Side-chain substitutions in a minibinder against a JAB domain protein

The starting design was a minibinder of 71 residues, with four helices and no reliably predicted position on its target, a JAB domain-containing protein from Nitrososphaeria. Nothing here was measured: the structures were computed, and every statement about binding was inferred from them.

Target sequence: MDFGFLGGKKNKDPDQNRRKKKTIAITQNVINGLISYAKMHHPFEGILILGGERKKTEIFINNLVIPPFSVHGPFYSGFPINELPFDLNYLGTAHSHPSGSSQPSLEDLNHFYGIISIIICHPYEEEDIHAYDSQGREVLFERRN

Starting binder sequence: PTVKEINNTDDDDPVTVLLEILFGFFKRAGLEGRKLVLSTVEELMNKYPPGSEDYEKAKKVFEFMRDEINQ

Predicted structure:
């Protein structure tokens, strides 16, 4: 992997015009939240909701929302509607892969919601975060402080 | 079905994205979880003016979920 997150984009490639219509930026807070949440839920899958801004050339992910009800374990808690900010721009979901695979499963592709999906795979470090578009193609992202 | 199919749309507007996420939780939930998601969608619906586009989008999803629970 010559393209680390801190390295950003290097040089233009002739095929990148179409793929560079929208770039992905993720704040350090979201990155840290993904890591912490995935580690806390291991070895179970965790799921989070992504929020942010849809700009002309960029999707800016700056919010994580913990679902108000747990989808793992035997317990569902009440759903406090006032804790789900309905006026945020929701972009999609993130989930963890305890197996260590970064690849979306067929089930993940069939349950793709929104315009971006993030997978964080075991061992849940920054380099284990992968973003995908609605067609399941991996897209690069930049850390934004 | 998807929320986009229920609402006959291919838009990814913020309300549609939120409804798709909530519908995903609905599909994975047991009966009590489904009732919780249903009440969540109802409260979302009621934040919009009746007859608005966003109200109608949420209403159709609410009605679908309600009917699924009652089967």
């Amino acid at each position: 992997m010559d393209f680390g997150f801190l390295g950003g984009k290097k040089n233009k490639d002739p095929d990148q015009n179409r793929r560079k219509k929208k770039t992905i930026a993720i704040t350090q807070n979201v990155i840290n939240g993904l890591i912490s949440y995935a580690k806390m839920h291991h070895p179970f899958e965790g799921i989070l909701i992504l929020g942010g801004e849809r700009k002309k050339t960029e999707i800016f992910i700056n919010n994580l929302v913990i679902p108000p009800f747990s989808v793992h374990g035997p317990f569902y808690s009440g759903f406090p509607i006032n804790e789900l900010p309905f006026d945020l721009n929701y972009l999609g979901t993130a989930h963890s892969h305890p197996s260590g695979s970064s690849q979306p499963s067929l089930e993940d592709l069939n349950h793709f919601y929104g315009i971006i999906s993030i997978i964080i795979c075991h061992p849940y470090e920054e380099e284990d975060i992968h973003a995908y578009d609605s067609q399941g193609r991996e897209v690069l992202f930049e850390r934004r402080n | 079905p998807t929320v986009k199919e229920i609402n006959n749309t291919d838009d990814d507007d913020p309300v549609t994205v939120l409804l798709e996420i909530l519908f995903g939780f609905f599909k994975r939930a047991g009966l009590e979880g489904r009732k919780l998601v249903l009440s969540t969608v109802e409260e979302l619906m009621n934040k919009y003016p009746p007859g608005s586009e966003d109200y109608e989008k949420a209403k159709k999803v609410f009605e679908f979920m309600r009917d699924e629970i009652n089967q």

Each variant was made from, and compared with, the best design so far, called the baseline. All substitutions were in the binder.

1. Leu18 to Ile in helix 2 was combined with Glu43 to Phe in helix 3. With the baseline's position uncertain, neither original residue had known contacts. The variant was expected to be a weaker binder. It too lacked a dependable pose, and the effects of the two substitutions could not be separated.

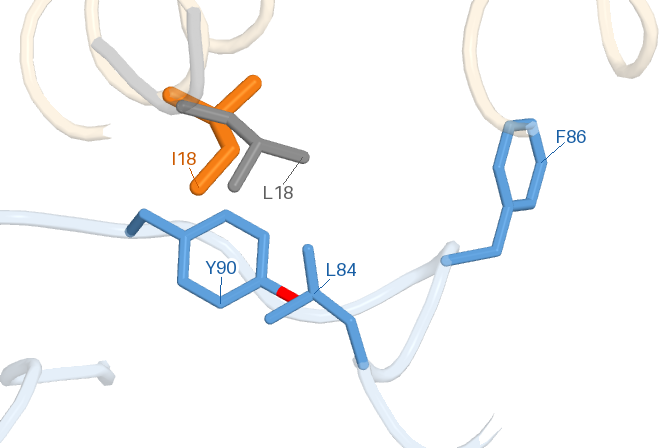
Leu18 to Ile with target Leu84, Phe86 and Tyr90, showing the old side chain in gray, the new in orange and target residues in blue. Each close-up shows one of several predicted models, with close polar atoms joined by dashes; the text follows the consensus of the predictions, so the two can differ.

2. Phe25 to Arg replaced an aromatic residue in helix 2, whose partners were unknown, with a charged one. Computed binding went down. No reliable pose emerged, though the loss of hydrophobic surface was a plausible cause.

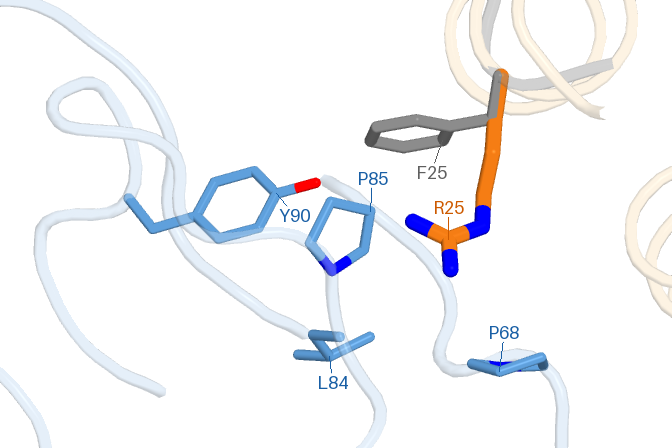
Phe25 to Arg with target Pro68, Leu84, Pro85 and Tyr90, the old binder laid onto the new pose.

3. Leu44 to Asn and Lys47 to Glu altered two helix 3 residues with no assignable contacts. Predicted binding stayed about level, and the baseline was kept. Since neither design settled on the target, this said little about either position.

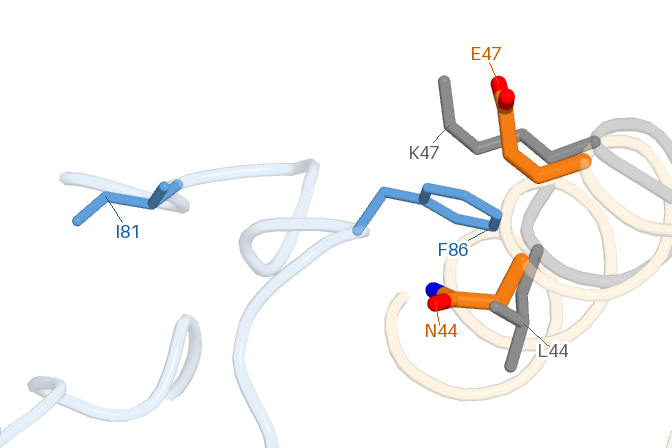
Leu44 to Asn and Lys47 to Glu with target Ile81 and Phe86.

4. Thr40 to Ser removed a methyl group from another helix 3 residue without known partners. The substitution was expected to make little difference and was not kept. The binder's placement remained uncertain.

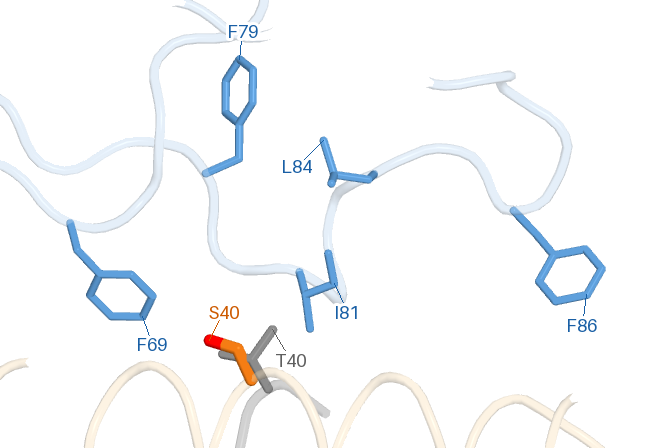
Thr40 to Ser with target Phe69, Leu84 and Phe86.

5. Pro14 to Leu exchanged a rigid residue early in helix 2, again without defined contacts, for a more flexible one. This was expected to hurt binding. Proline often suits the first turn of a helix, but there was no trustworthy pose against which to test that explanation.

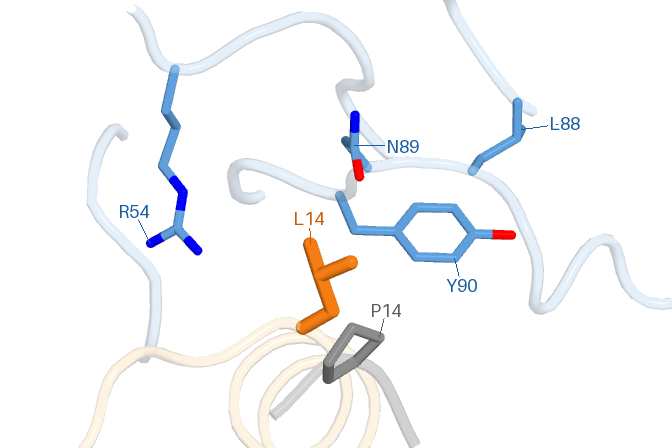
Pro14 to Leu with target Arg54, Leu88, Asn89 and Tyr90.

6. Glu43 to Arg reversed a charge in helix 3, where no contacts had yet been established. The variant was expected to be a much stronger binder and became the baseline. For the first time, the binder had a well-defined pose. Arg43 hydrogen-bonded to the backbone of target Asn82 and Leu84 and lay against target Glu83 and Phe86. The original glutamate had probably been repelled by target Glu83, whereas arginine offered a complementary charge and donors for backbone carbonyls.

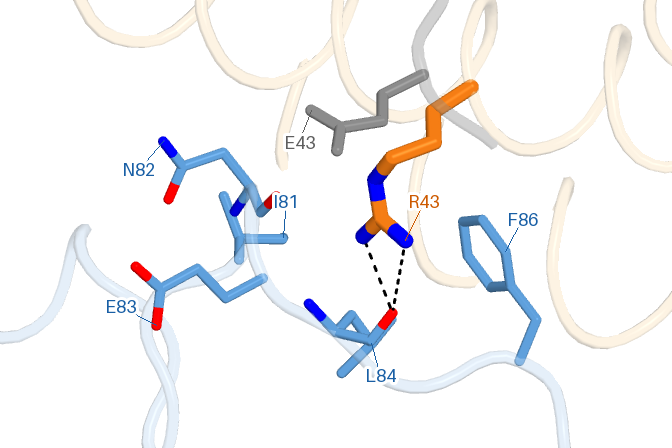
Glu43 to Arg with target Asn82, Glu83, Leu84 and Phe86.

7. Glu20 to Phe changed a helix 2 residue that rested against target Tyr113. Computed binding went up, and Phe20 was carried forward. The ring kept that contact and added target Phe3 and Leu6. The pose shifted, bringing binder Thr16 and Leu19 against target Leu6, while binder Asp12 and Phe25 lost contact with target Ile115 and Phe112, respectively. The gain could have come from the new packing or from removing a charge beside nonpolar groups.

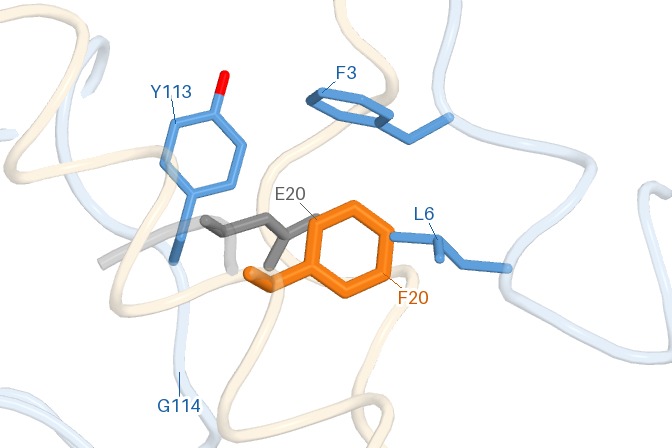
Glu20 to Phe with target Phe3, Leu6, Tyr113 and Gly114.

8. Asn7 to Leu, in helix 1, replaced a residue that only grazed target Ser134. The substitution was expected to reduce affinity. Leu7 found no lasting partner, and in the shifted pose binder Thr16 and Leu19 came away from target Leu6. The cost may therefore have been indirect.

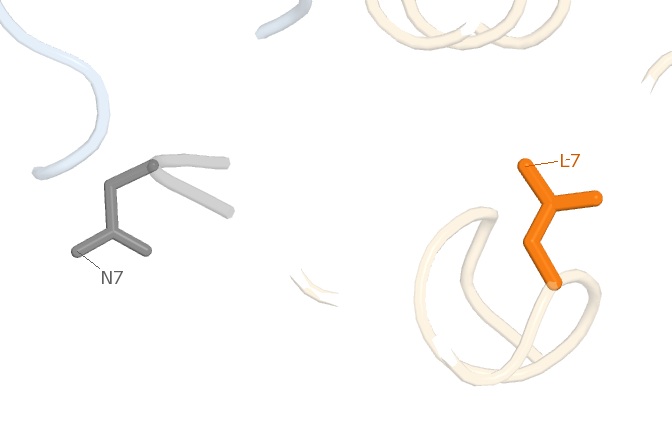
Asn7 to Leu, the old binder laid onto the new pose, with no target residue near enough to draw.

9. Thr40 to Arg lengthened a side chain that was nestled among target Phe69, Leu84 and Phe86. Computed binding fell sharply, and the pose became uncertain again. This hydrophobic site probably had neither room for arginine nor a partner for its charge.

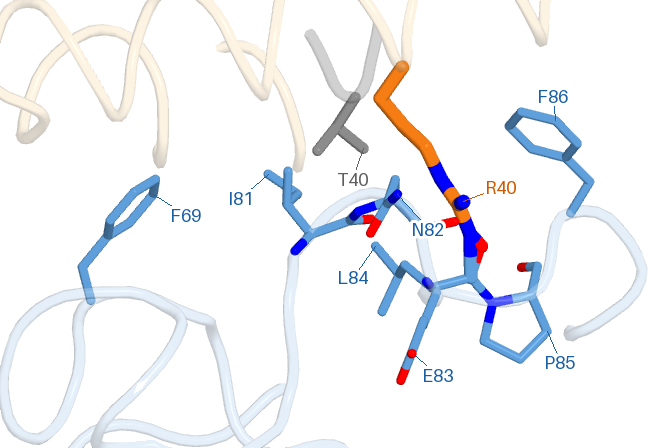
Thr40 to Arg with target Phe69, Glu83, Leu84 and Phe86.

10. Asp12 to Tyr was paired with Lys47 to Leu. Asp12, in a loop, had made a backbone hydrogen bond to target Arg54, while Lys47 had lain along target Phe86 and hydrogen-bonded to its backbone. The variant was expected to be a far weaker binder, and it had no reliable pose. Leucine could not supply lysine's hydrogen bond, and tyrosine may have disturbed the loop, but neither was tested alone.

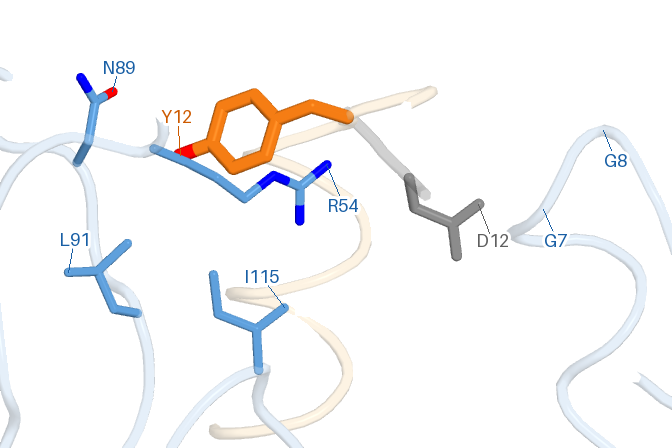
Asp12 to Tyr with target Arg54, Asn89, Leu91 and Ile115, the variant laid onto the earlier design's pose.

11. Arg28 to Thr shortened a helix 2 residue that formed a salt bridge with target Glu45 and touched target His111. Little change in affinity was predicted, so Arg28 stayed. Thr28 kept the histidine contact without the salt bridge. As the pose shifted, binder Asn8 reached target Gly114, and binder Lys27 lost a hydrogen bond to the backbone of target Asn110. The salt bridge appeared dispensable.

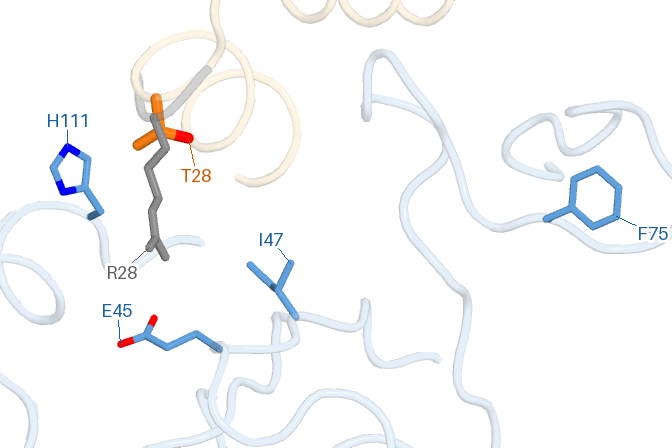
Arg28 to Thr with target Glu45, Ile47, Phe75 and His111.

12. Leu22 to Arg put a charge in helix 2 where leucine had packed against target Phe69. The substitution was expected to hurt binding severely. The binder lost its defined pose, probably because, as at position 40, a long charged group was a poor match for this nonpolar surface.

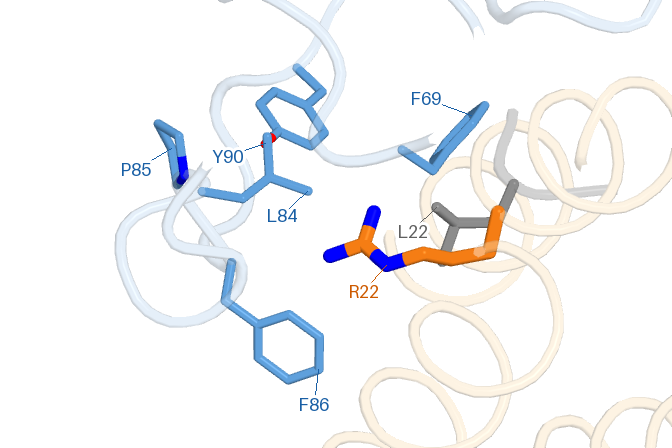
Leu22 to Arg with target Phe69, Leu84, Phe86 and Tyr90.

13. Ala29 to Glu enlarged a loop residue after helix 2 that had no consistent contact with the target. This was expected to enhance affinity, and Glu29 joined the baseline. It reached target Phe69, perhaps covering the ring with its methylene groups while leaving its charge in solvent. No new salt bridge explained the gain.

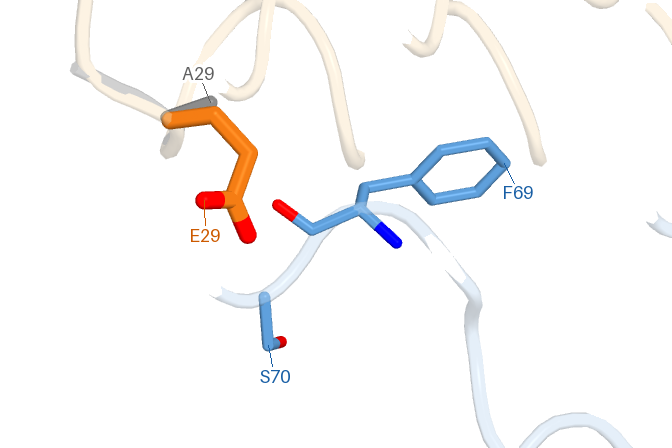
Ala29 to Glu with target Phe69 and Ser70.

14. Arg43 to Trp replaced a residue that now formed a salt bridge with target Glu83, hydrogen-bonded to the backbone of target Leu84 and packed against target Glu83 and Phe86. Computed binding went down. Tryptophan touched all three residues but made neither polar bond. The pose moved, adding contacts at binder Thr40 and Tyr48 and removing others at binder Leu18, Phe20 and Glu29. Bulk apparently could not replace arginine's charge and hydrogen bonding.

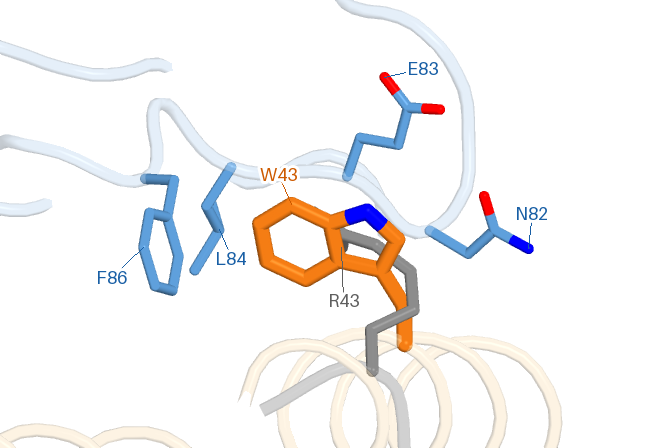
Arg43 to Trp with target Asn82, Glu83, Leu84 and Phe86.

15. Leu44 to Tyr introduced a ring where leucine had rested on target Phe86. A weaker binder was predicted. Tyr44 kept that contact and added a hydrogen bond to the backbone of target Pro85, but the pose shifted. Binder Leu18 and Thr40 lost target Phe86, and binder Arg28 lost target His111. The new bond seemed to cost more in neighboring packing than it returned.

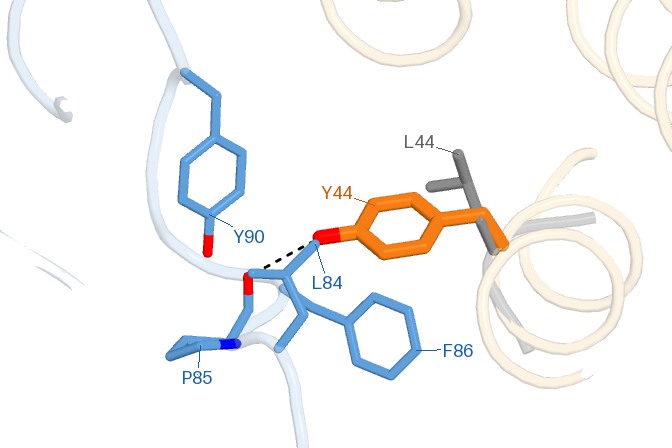
Leu44 to Tyr with target Leu84, Pro85, Phe86 and Tyr90.

16. Glu5 to Asp shortened a helix 1 residue that just brushed target Asn11. Computed binding was essentially unchanged, and the baseline stood. In an altered pose, Asp5 formed a salt bridge with target Arg137, and binder Asp10 formed one with target Lys22. Such peripheral charge pairs may have gained little over their interactions with water.

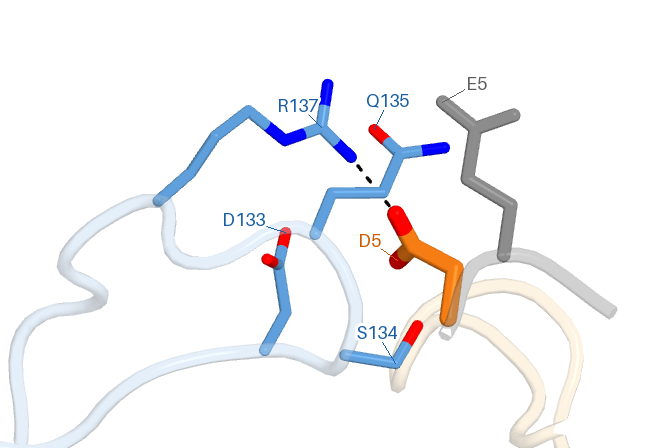
Glu5 to Asp with target Asp133, Ser134, Gln135 and Arg137, the old binder laid onto the new pose.

17. Phe20 to Gln was combined with Phe64 to Tyr in helix 4. Phe20 had touched target Phe3, Leu6 and Tyr113, and Phe64 had touched target Met1. The pair was expected to help binding, and both were carried forward. Gln20 retained only target Tyr113, and Tyr64 had no regular partner. With a shift in pose, binder Phe23 lost target Phe3, and binder Lys27 lost its bond to the backbone of target Asn110. These losses did not explain the gain, and neither substitution could be credited alone. They did suggest that packing on the target's N-terminal segment was unnecessary.

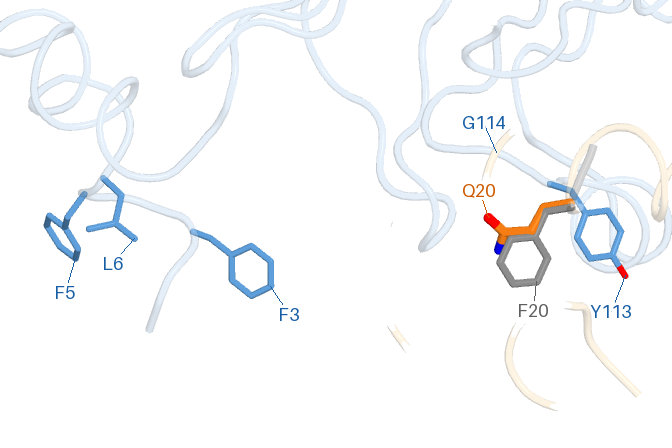
Phe20 to Gln with target Phe3, Phe5, Leu6 and Tyr113.

18. Leu44 to Ile moved the branch point of a side chain packed against target Phe86. The variant was expected to be a much weaker binder. Ile44 scarcely reached the ring, and binder Leu18 lost it as well. Binder Ile21 gained target Ile49 and Tyr113, but binder Gln20 and Lys27 lost their packing and hydrogen bond, respectively, to that tyrosine. Shape, and not hydrophobicity alone, seemed to matter at position 44.

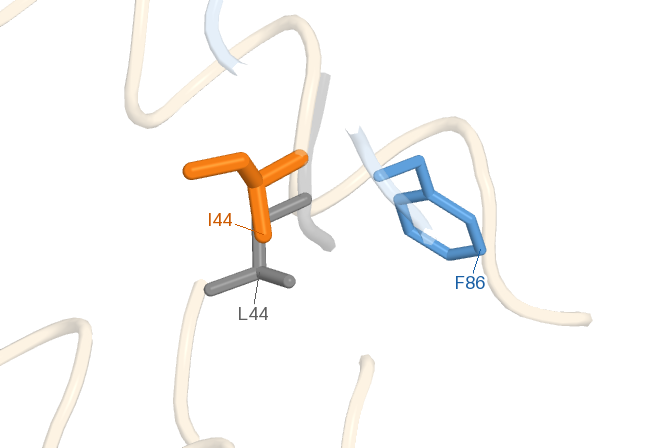
Leu44 to Ile with target Phe86.

19. Val17 to Leu and Gly24 to Leu added bulk to helix 2. Val17 had packed on target Leu91, and Gly24 had lightly touched target His111 and Tyr113. Together they were expected to reduce affinity greatly. Leu17 met target Gly114 and Ile115 instead, Leu24 met target Thr93 and Tyr113, and the shifted pose gave binder Gln20, Ile21 and Arg28 new contacts. One or both leucines may have pushed the helix out of a better fit.

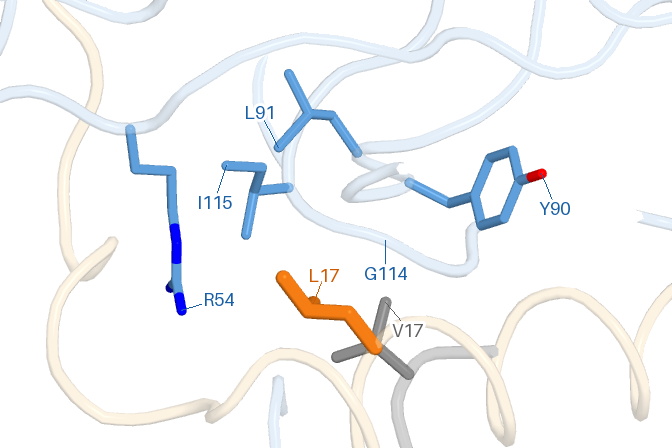
Val17 to Leu with target Arg54, Leu91, Gly114 and Ile115.

The best design overall was variant 17, which differed from the start by Glu20 to Gln, Ala29 to Glu, Glu43 to Arg and Phe64 to Tyr. It had a confidently modelled interface and was expected to be a far stronger binder than the starting design.

Final binder sequence: PTVKEINNTDDDDPVTVLLQILFGFFKREGLEGRKLVLSTVERLMNKYPPGSEDYEKAKKVFEYMRDEINQ

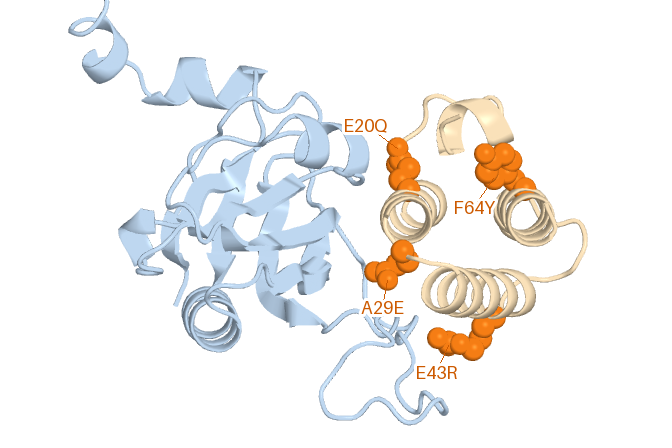
The final complex, with the target in pale blue, the binder in pale orange and side chains that differ from the start as orange spheres.

The predictions favored a hydrophobic interface built from helices 2 and 3. Binder Leu22, Leu36, Val37 and Thr40 covered target Phe69, while binder Leu18, Thr40 and Leu44 met target Phe86. Binder Val17, Ile21 and Phe25 extended this surface onto the target's strands, including Ile47, Ile49 and Leu91 to Thr93. Around it, the predictions favored Arg43 beside target Glu83, Glu29 against target Phe69, and an uncharged residue at position 20 beside target Tyr113. Binder Asp12 and Lys47 supplied hydrogen bonds and appeared worth keeping, although their loss was costly only in a joint test.

The predictions disfavored arginine at binder positions 22, 25 and 40, glutamate or tryptophan at 43, tyrosine or isoleucine at 44, and leucine at 17 and 24 together. Outlying salt bridges made little computed difference, and added contacts alone were a poor guide to predicted affinity.